# Fitting an antibody to a pentapeptide repeat protein

Loops rich in lysine, arginine and asparagine pose a chemical problem: water already suits them, so a binder must replace the hydrogen bonds it displaces while covering the scattered nonpolar groups. An antibody Fv faced such a site on a pentapeptide repeat-containing protein from Haloplasma contractile.

Target: MNAWMDDAILKNALLCDALIGDQLIRANLENADLTGSRLYGADFTYANLKGIKLLCKEIEKTKFNGAIYNGDTIFPDNFIPEQHGMKKASK

Starting Fv: VH: EVQLQQSGPELVKPGASVKISCKASGYISDSSTDNWMKQSPEKSLEWIGEIDTALGKVTDNQKFKAKATLTVDKSSSTAYMQLKSLTSEDSAVYYCARDAFDYWGQGTSVTVSS VL: DIVLTQSPASLAVSLGQRATISCRASESVTRDGQSFLQWYQQKPGQPPKVLIYAASNLESGVPARFSGSGSGTDFSLNIHPVEEDDIAMYFCQQLLQTPYTFGGGTKLEIK

The two are predicted to dock like this:
């Protein structure tokens, strides 16, 4: 799915096993589930990724600059969010 | 940590062009954004635009669209900003900054003498 | 373009006291509970440095005496207690809408 979904509201969305190559700049994906999805160069710049399940494939070309995560966000093994420009929220 | 090294100061005549470089070093992800800013004496910072370092996609401030051209050389991890048709209004310090403005270059002073 | 207006333009504060800097946006920079506002410190001869992101989150390595608050169109940077090292220019920036505009800046001095 290669769509322009900048500023989209996708809270709690179930997007498991999807093909996600969209522009999602400043999108709200709080508590969304992307388990098994292929991120195919998606752009989450400044997105709200608090509580997201980010257990995704092809994450290495995905842009996360300035995206916000919290203690409930679930990452793939060996993924270091700050090395991808992500910022931790206090809550 | 990322470090951004900008090219040195420029003293140029009106009507000239300059090309400012911004070279990244240190650890960084494969996909980043380089932002460019202008800071005139006693004026606020102005965002000129951004460029995706992997794809080269530019988003610019319309105010600067005719003035500034942003490019990247992925193989050397260097972003460039070309300023053209310079006037005294373009005299300023120009900065590059990466991602969510987390890392800034040291600035490049451009002086346009009449 | 979203215009950011900082006040005051200049502020003199005694050591150990509280400094408060205001940033007002011409339209809301908060959407769906997230504020797209950053605060910067710039010392003479240096580039700006991020202090606060998303209005209220303290950047790593920034002293806890810095804090940010606000939502919508009204935001504040608070410094308490003020120390000699805090003499600088302070800027806000919005990241909701390109062009990513900055406030006019506030100069903090020790009196």
């Amino acid at each position: 799915m290669n769509a322009w979904m900048d500023d989209a509201i996708l809270k709690n969305a179930l997007l498991c096993d999807a093909l996600i190559g969209d522009q999602l700049i400043r999108a709200n994906l709080e508590n969304a589930d992307l388990t098994g999805s292929r991120l195919y160069g998606a752009d989450f710049t400044y997105a709200n990724l608090k509580g997201i399940k980010l257990l995704c494939k092809e994450i290495e070309k995905t842009k996360f600059n300035g995206a916000i995560y919290n203690g409930d966000t679930i990452f793939p093994d060996n993924f270091i969010p700050e090395q991808h420009g992500m910022k931790k929220a206090s809550k | 940590e990322v470090q951004l090294q900008q090219s040195g100061p420029e003293l140029v005549k009106p009507g000239a062009s300059v090309k400012i470089s911004c070279k990244a070093s240190g650890y960084i992800s494969d996909s980043s954004t380089d932002n460019w800013m202008k800071q005139s004496p006693e004026k606020s910072l102005e965002w000129i635009g951004e460029i995706d370092t992997a794809l080269g996609k530019v988003t610019d401030n319309q105010k600067f669209k005719a003035k500034a051209t942003l490019t990247v050389d992925k193989s050397s991890s260097t972003a460039y900003m070309q300023l053209k048709s310079l006037t005294s209004e373009d005299s300023a310090v120009y900065y590059c900054a990466r991602d969510a403005f987390d890392y800034w270059g040291q600035g490049t002073s451009v002086t346009v003498s009449s | 373009d979203i215009v950011l207006t900082q006040s005051p333009a200049s502020l003199a504060v005694s050591l150990g006291q509280r400094a408060t800097i205001s940033c007002r946006a011409s339209e809301s920079v908060t959407r769906d509970g997230q504020s797209f506002l950053q605060w910067y410190q710039q010392k003479p001869g240096q580039p700006p440095k991020v202090l606060i992101y998303a209005a209220s989150n303290l950047e790593s390595g920034v002293p806890a005496r810095f804090s940010g608050s606000g939502s919508g169109t009204d935001f504040s940077l608070n410094i308490h207690p003020v120390e000699e090292d805090d003499i600088a220019m302070y800027f806000c920036q919005q990241l909701l809408q390109t062009p990513y505009t900055f406030g006019g800046g506030t100069k903090l001095e020790i009196k």

All structures here were modeled, and every effect on binding is a prediction. Each step made substitutions in the template, the best design so far. Antibody residues carry VH or VL and are numbered sequentially along each chain; residues without a chain label are the target's.

## Step 1: VH A100P and VL S56D

VH Ala100, in CDR-H3, rested against Tyr46, while VL Ser56 had no steady partner. With proline and aspartate, predicted affinity was higher, and both entered the template.

The proline reached Tyr46, Gly66 and Lys87, neighboring VH Asp99 gained a hydrogen bond to Tyr46, and VL Asp56 only grazed Ser90. The ring may have filled space and steadied the loop, though neither substitution was tested alone.

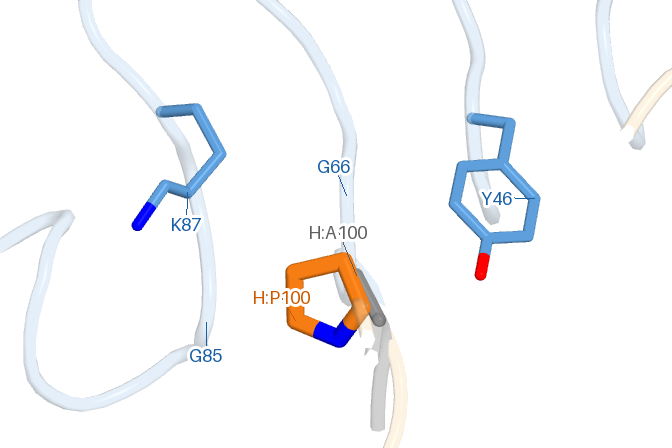
VH A100P with the old side chain gray, the new one orange, and target Tyr46, Gly66 and Lys87 blue. Here and below, any dashes link polar atoms that lie close in one sampled model; the discussion ignores those that don't recur across predictions.

## Step 2: VH S32N, VH P100M and VL F36L

VH Ser32 brushed Lys63 and Asn65, VH Pro100 met Tyr46, Gly66 and Lys87, and VL Phe36 lay against Arg26 and Tyr46. The set was predicted to be severely damaging. No reliable complex emerged, so blaming the loss of the rings around Tyr46 is conjecture.

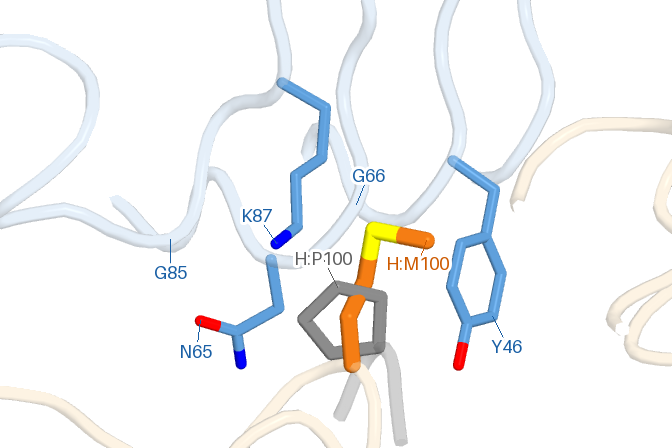
VH P100M beside target Tyr46, Gly66 and Lys87.

## Step 3: VL F36D and VL L95E

Acids replaced VL Phe36 and VL Leu95, which both touched Tyr46 and Arg26. Predicted affinity was far lower, and the Fv could not be placed with confidence. Despite the nearby arginine, burying carboxylates against a tyrosine ring was probably costly.

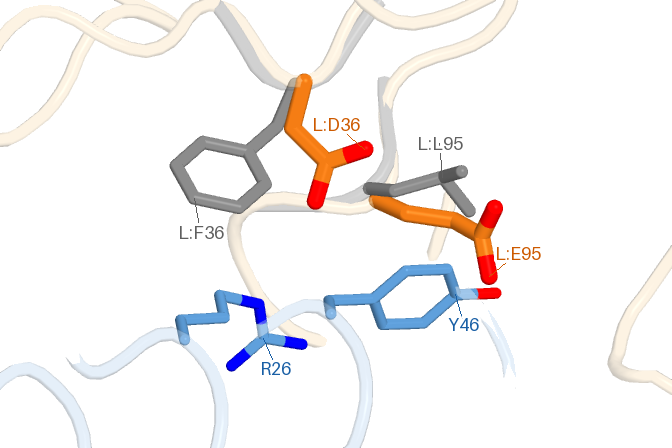
VL L95E and VL F36D laid onto the template's pose, with target Arg26 and Tyr46.

## Step 4: VH Y27F, VH P100S and VL D56T

VH Tyr27 leaned on Gln83 and VH Pro100 on Tyr46, while VL Asp56 skimmed Ser90. Replacing them was predicted to diminish binding sharply. No dependable pose revealed why, although serine may have loosened CDR-H3.

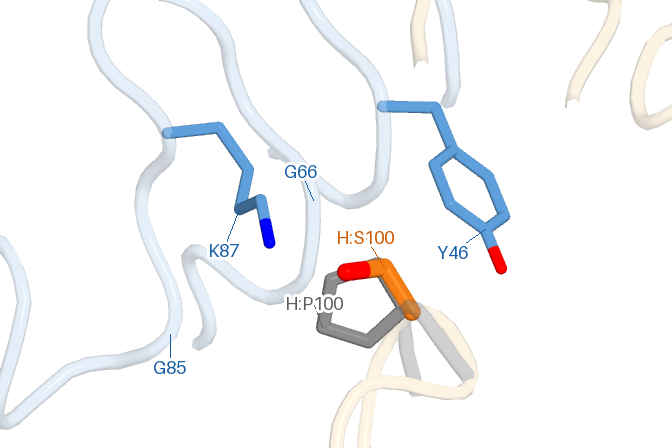
VH P100S near target Tyr46, Gly66 and Lys87.

## Step 5: VH K57L, VH F101I and VL R31K

VL Arg31 formed a salt bridge with Asp7. VH Lys57 lightly touched Trp4 and Gln23, as VH Phe101 did Tyr46. Predicted affinity was much lower. The modeled complex was too uncertain to assign the loss to any one substitution.

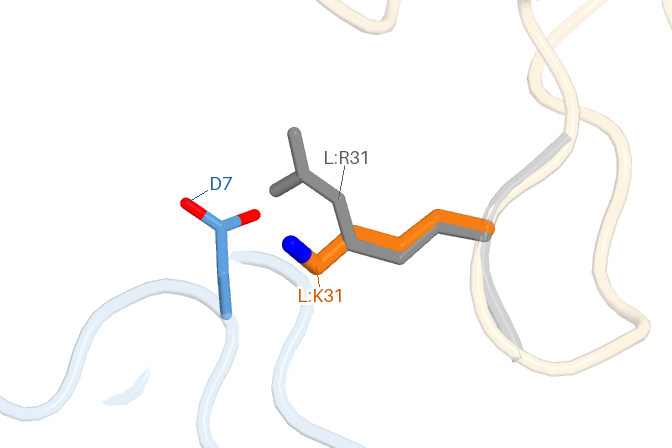
VL R31K with target Asp7.

## Step 6: VH D99R, VL N57D and VL Q97K

VH Asp99 hydrogen-bonded to Tyr46 and Asn65, VL Asn57 bonded to Ser90, and VL Gln97 grazed Arg26. These charge changes were predicted to be damaging.

The Fv sat differently, with VH Arg99 pairing with Asp7 close to positive Arg26, VL Asp57 bonding to Asn65, and VL Lys97 unengaged. The redistributed charges may have disfavored the original arrangement.

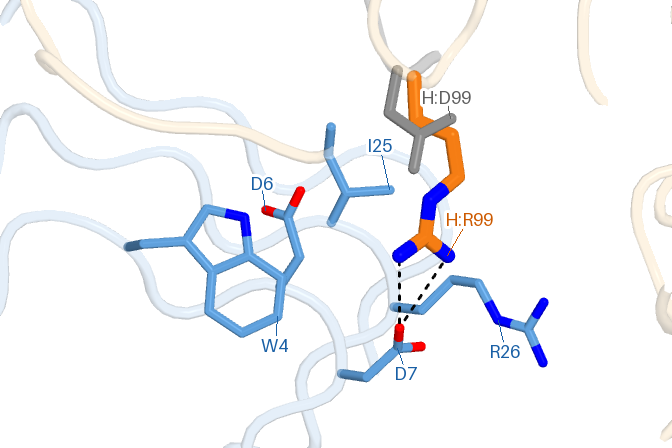
VH D99R near target Asp7 and Arg26, with the old binder laid onto the new pose.

## Step 7: VL E59W, VL L95R and VL Y100E

VL Glu59 paired with Lys87, VL Leu95 covered Tyr46, and VL Tyr100 hydrogen-bonded to Arg26. The variant had far lower predicted affinity.

Tryptophan lay against Lys87 and arginine bonded to Tyr46, but the new glutamate found no partner. The new contacts apparently could not repay the lost salt bridge and bonds to Arg26.

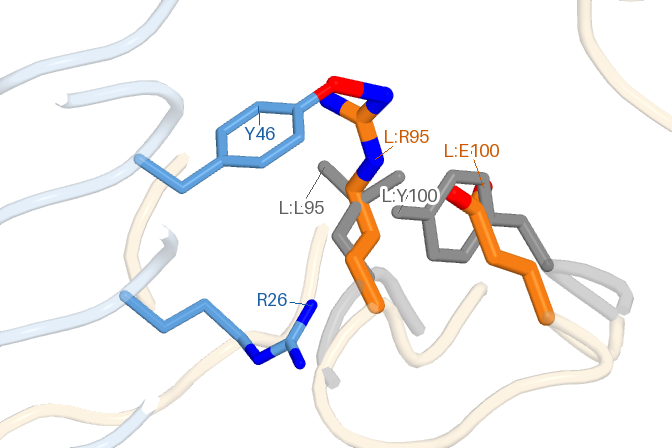
VL L95R and VL Y100E beside target Arg26 and Tyr46.

## Step 8: VH K57T, VL D32T and VL L96T

VH Lys57 skimmed Trp4 and Gln23, VL Asp32 touched Ile9 and bonded to Asn28, and VL Leu96 held Arg26 through its backbone. The threonines were predicted to diminish binding.

VH Thr57 made no steady contact, VL Thr96 kept its bond, and VL Thr32 bonded to Asn28 only through its backbone. VL Tyr100 also released Arg26, suggesting a disturbed polar network.

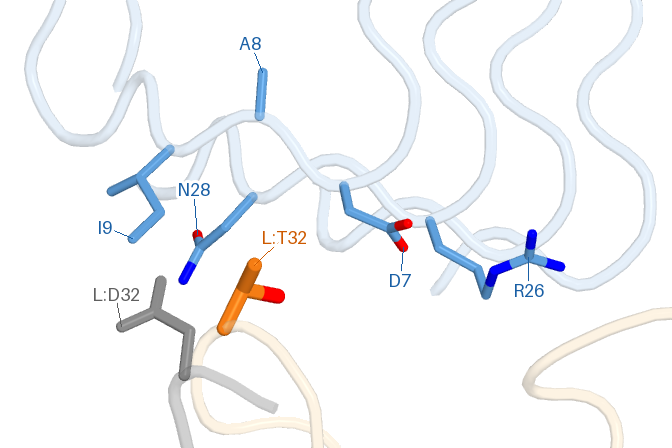
VL D32T among target Asp7, Ile9 and Asn28.

## Step 9: VH S31K, VH D99N and VL L96S

VH Ser31 brushed Lys61, Lys63 and Asn65, VH Asp99 bonded to Tyr46 and Asn65, and the VL Leu96 backbone bonded to Arg26. The combination was predicted to be advantageous and became the template.

VH Asn99 and VL Ser96 preserved those hydrogen bonds, while VH Lys31 made only glancing contacts, including with Glu60. The contacts do not explain the gain, though a neutral amide may be cheaper to bury than a carboxylate.

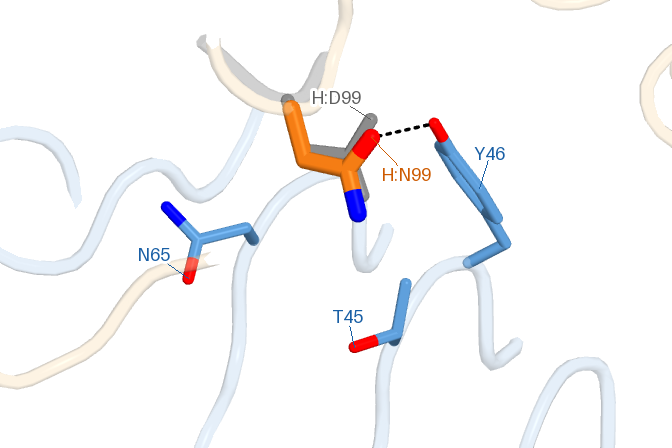
VH D99N with target Thr45, Tyr46 and Asn65.

## Step 10: VL D32H and VL S96F

VL Asp32 touched Ile9 and bonded to Asn28, while the VL Ser96 backbone held Arg26. With aromatic replacements, predicted affinity was much lower.

Histidine retained Ile9 but lost the Asn28 bond; phenylalanine kept the backbone bond. The missing bond, lost charge or added bulk could each have mattered.

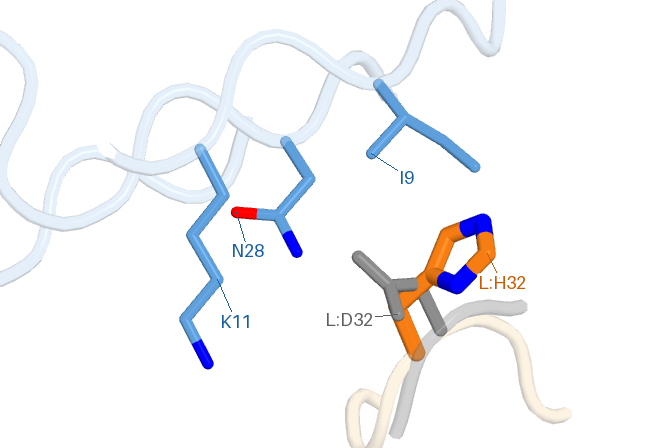
VL D32H near target Ile9, Lys11 and Asn28.

## Step 11: VH K31S, VH D52F and VH N99D

VH Lys31, grazing Lys63, and VH Asn99, bonded to Tyr46 and Asn65, reverted to their starting residues. Phenylalanine replaced VH Asp52, the salt-bridge partner of Lys63. This was predicted to be highly damaging, and no trustworthy pose resulted. Since earlier templates had accommodated both restored residues, suspicion fell mainly on the lost salt bridge.

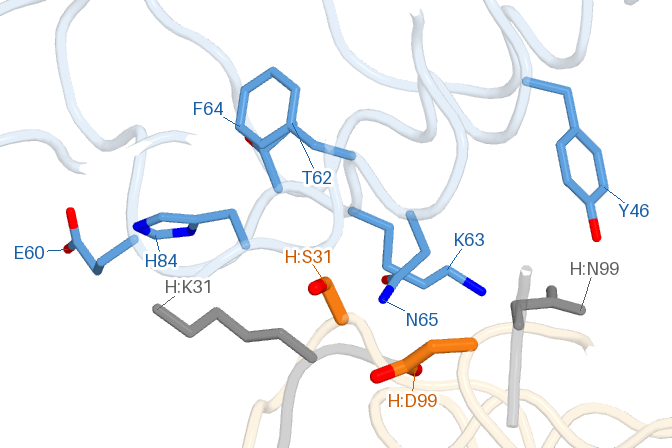
VH K31S and VH N99D laid onto the template's pose, near target Tyr46, Lys63 and Asn65.

## Step 12: VH D52E, VL Y53S and VL S96E

VH Asp52 paired with Lys63 and VL Ser96 bonded to Arg26. Framework residue VL Tyr53 covered Ile68 and Lys87 and bonded to the Lys88 backbone. Predicted affinity was far lower.

In an altered pose, the new residues made faint contacts at most. Removing the tyrosine ring may have cost support, and glutamate, though still acidic, did not preserve the Lys63 bridge.

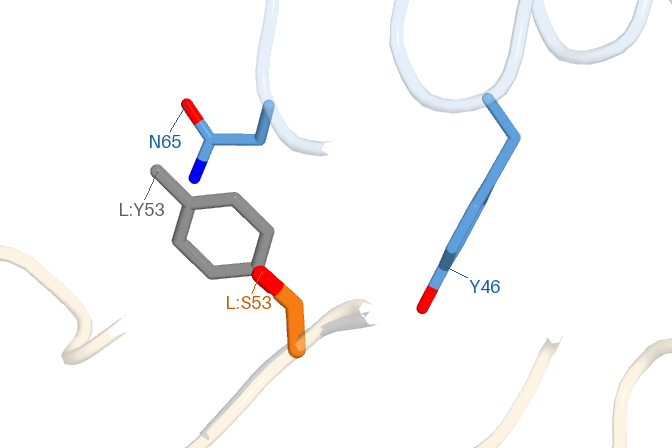
VL Y53S near target Tyr46 and Asn65, with the old binder laid onto the new pose.

## Step 13: VH N99M, VL Q34M and VL S96L

VH Asn99 bonded to Tyr46 and Asn65, VL Gln34 touched Asn48 and bonded to the Tyr46 backbone, and VL Ser96 held Arg26. The nonpolar replacements were predicted to diminish binding.

VH Met99 lay against Tyr46 and Asn65, VL Met34 met Asn48 and Ile68, and VL Leu96 kept the backbone bond. Neither methionine hydrogen-bonded to Tyr46, a combined loss that perhaps outweighed the packing.

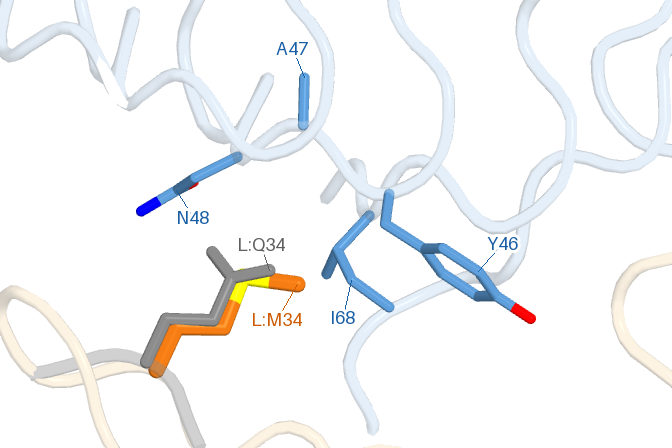
VL Q34M beside target Tyr46, Asn48 and Ile68.

## Step 14: VH D52G and VL D32R

VH Asp52 bridged to Lys63, and VL Asp32 engaged Ile9 and Asn28. Exchanging both acids was predicted to be strongly damaging.

Glycine made no steady contact, while arginine reached Trp4 and Asn28. A new salt bridge from VH Lys57 to Asp22 apparently could not offset removing acids from opposite a largely basic surface.

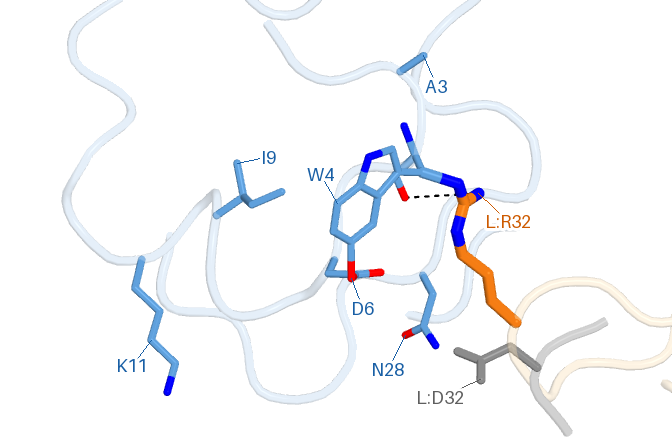
VL D32R among target Trp4, Ile9 and Asn28.

## Step 15: VL F36Q and VL Y100W

VL Phe36 lay against Arg26 and Tyr46, and VL Tyr100 bonded to Arg26. Predicted affinity was much lower, with no credible placement of the Fv. Glutamine lacks the ring and tryptophan the hydroxyl, so either might have loosened the hold on Arg26.

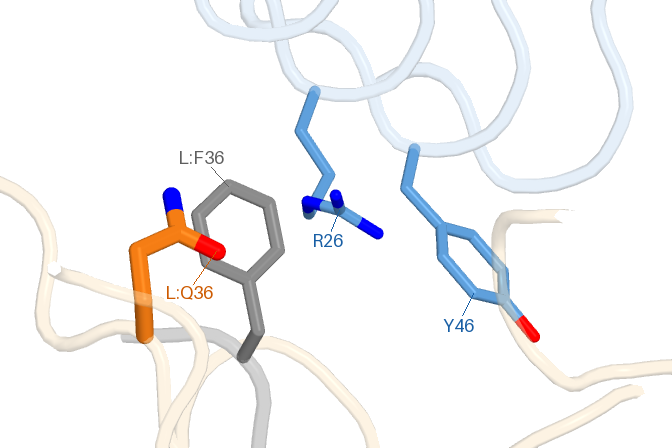
VL F36Q with target Arg26 and Tyr46.

## Step 16: VH P100A, VL R31K and VL S96L

VH Pro100 touched Tyr46, Gly66 and Lys87, VL Arg31 paired with Asp7, and VL Ser96 bonded to Arg26. The substitutions were predicted to diminish binding greatly, and the pose was unresolved. Losing the proline was a plausible cause, consistent with steps 2 and 4, but was never isolated.

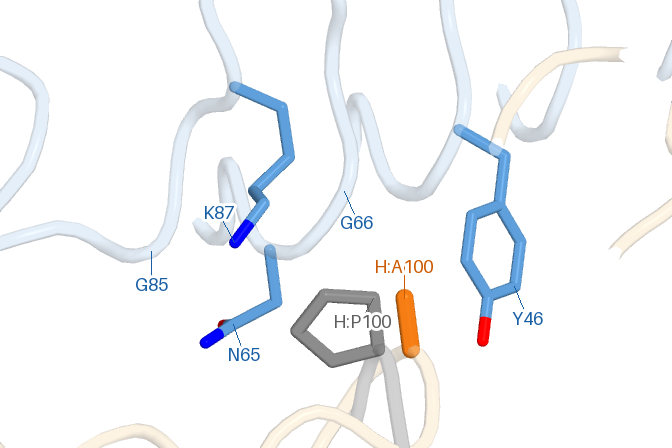
VH P100A laid onto the template's pose, beside target Tyr46, Gly66 and Lys87.

## Step 17: VL R31K, VL Q34M and VL N57V

VL Arg31 paired with Asp7, VL Gln34 bonded to the Tyr46 backbone, and VL Asn57 bonded to Ser90. Together the substitutions were predicted to boost binding, and all were kept.

Lysine maintained the Asp7 bridge, although near positive Arg26. Methionine covered Ala47, Asn48 and Ile68, and valine met Ile68 and Ala89, so a shared nonpolar patch may have repaid the lost hydrogen bonds. VL R31K and VL Q34M had both appeared in rejected variants, showing why a group's result cannot be assigned to each member.

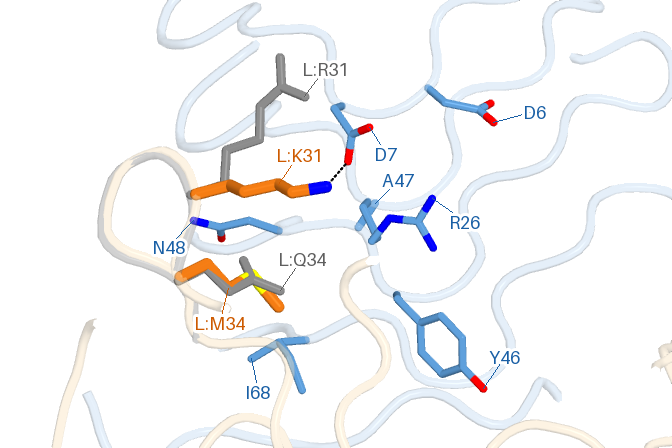
VL Q34M and VL R31K with target Asp7, Arg26, Ala47, Asn48 and Ile68.

## The resulting design

Step 17 produced the best design, with far higher predicted affinity than the start. It carried VH S31K, D99N and A100P, and VL R31K, Q34M, S56D, N57V and L96S.

Final Fv: VH: EVQLQQSGPELVKPGASVKISCKASGYISDKSTDNWMKQSPEKSLEWIGEIDTALGKVTDNQKFKAKATLTVDKSSSTAYMQLKSLTSEDSAVYYCARNPFDYWGQGTSVTVSS VL: DIVLTQSPASLAVSLGQRATISCRASESVTKDGMSFLQWYQQKPGQPPKVLIYAADVLESGVPARFSGSGSGTDFSLNIHPVEEDDIAMYFCQQLSQTPYTFGGGTKLEIK

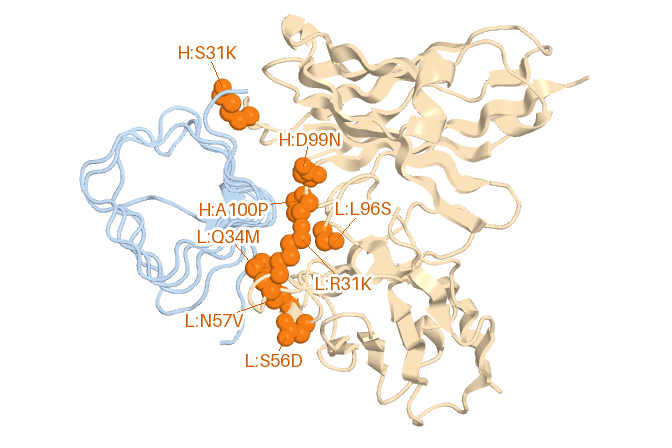
The final complex, with the target pale blue, the binder pale orange and side chains differing from the start as orange spheres.

## What this target wants

The predictions favored enclosing Tyr46 with nonpolar side chains, namely VH Pro100, VL Phe36 and VL Leu95, beside a compact hydrogen-bonding partner such as VH Asn99. Arg26 was held by VL Tyr100 and the backbones of VL Leu95 and VL Ser96, where a small side chain sufficed. Around Ile68, the favored design combined hydrophobic VL Met34 and VL Val57.

They also favored matched polar groups around that center: VH Asp52 for Lys63; VH Asp102, VL Glu59 and VL Tyr53 for Lys87; VL Asp32 for Asn28; and a positive side chain at VL position 31 for Asp7.

The models argued against replacing the CDR-H3 proline, putting charges in place of the nonpolar residues around Tyr46, or giving up the interface's acids and VL aromatic rings. Because substitutions always came in groups, each of these preferences remains an inference.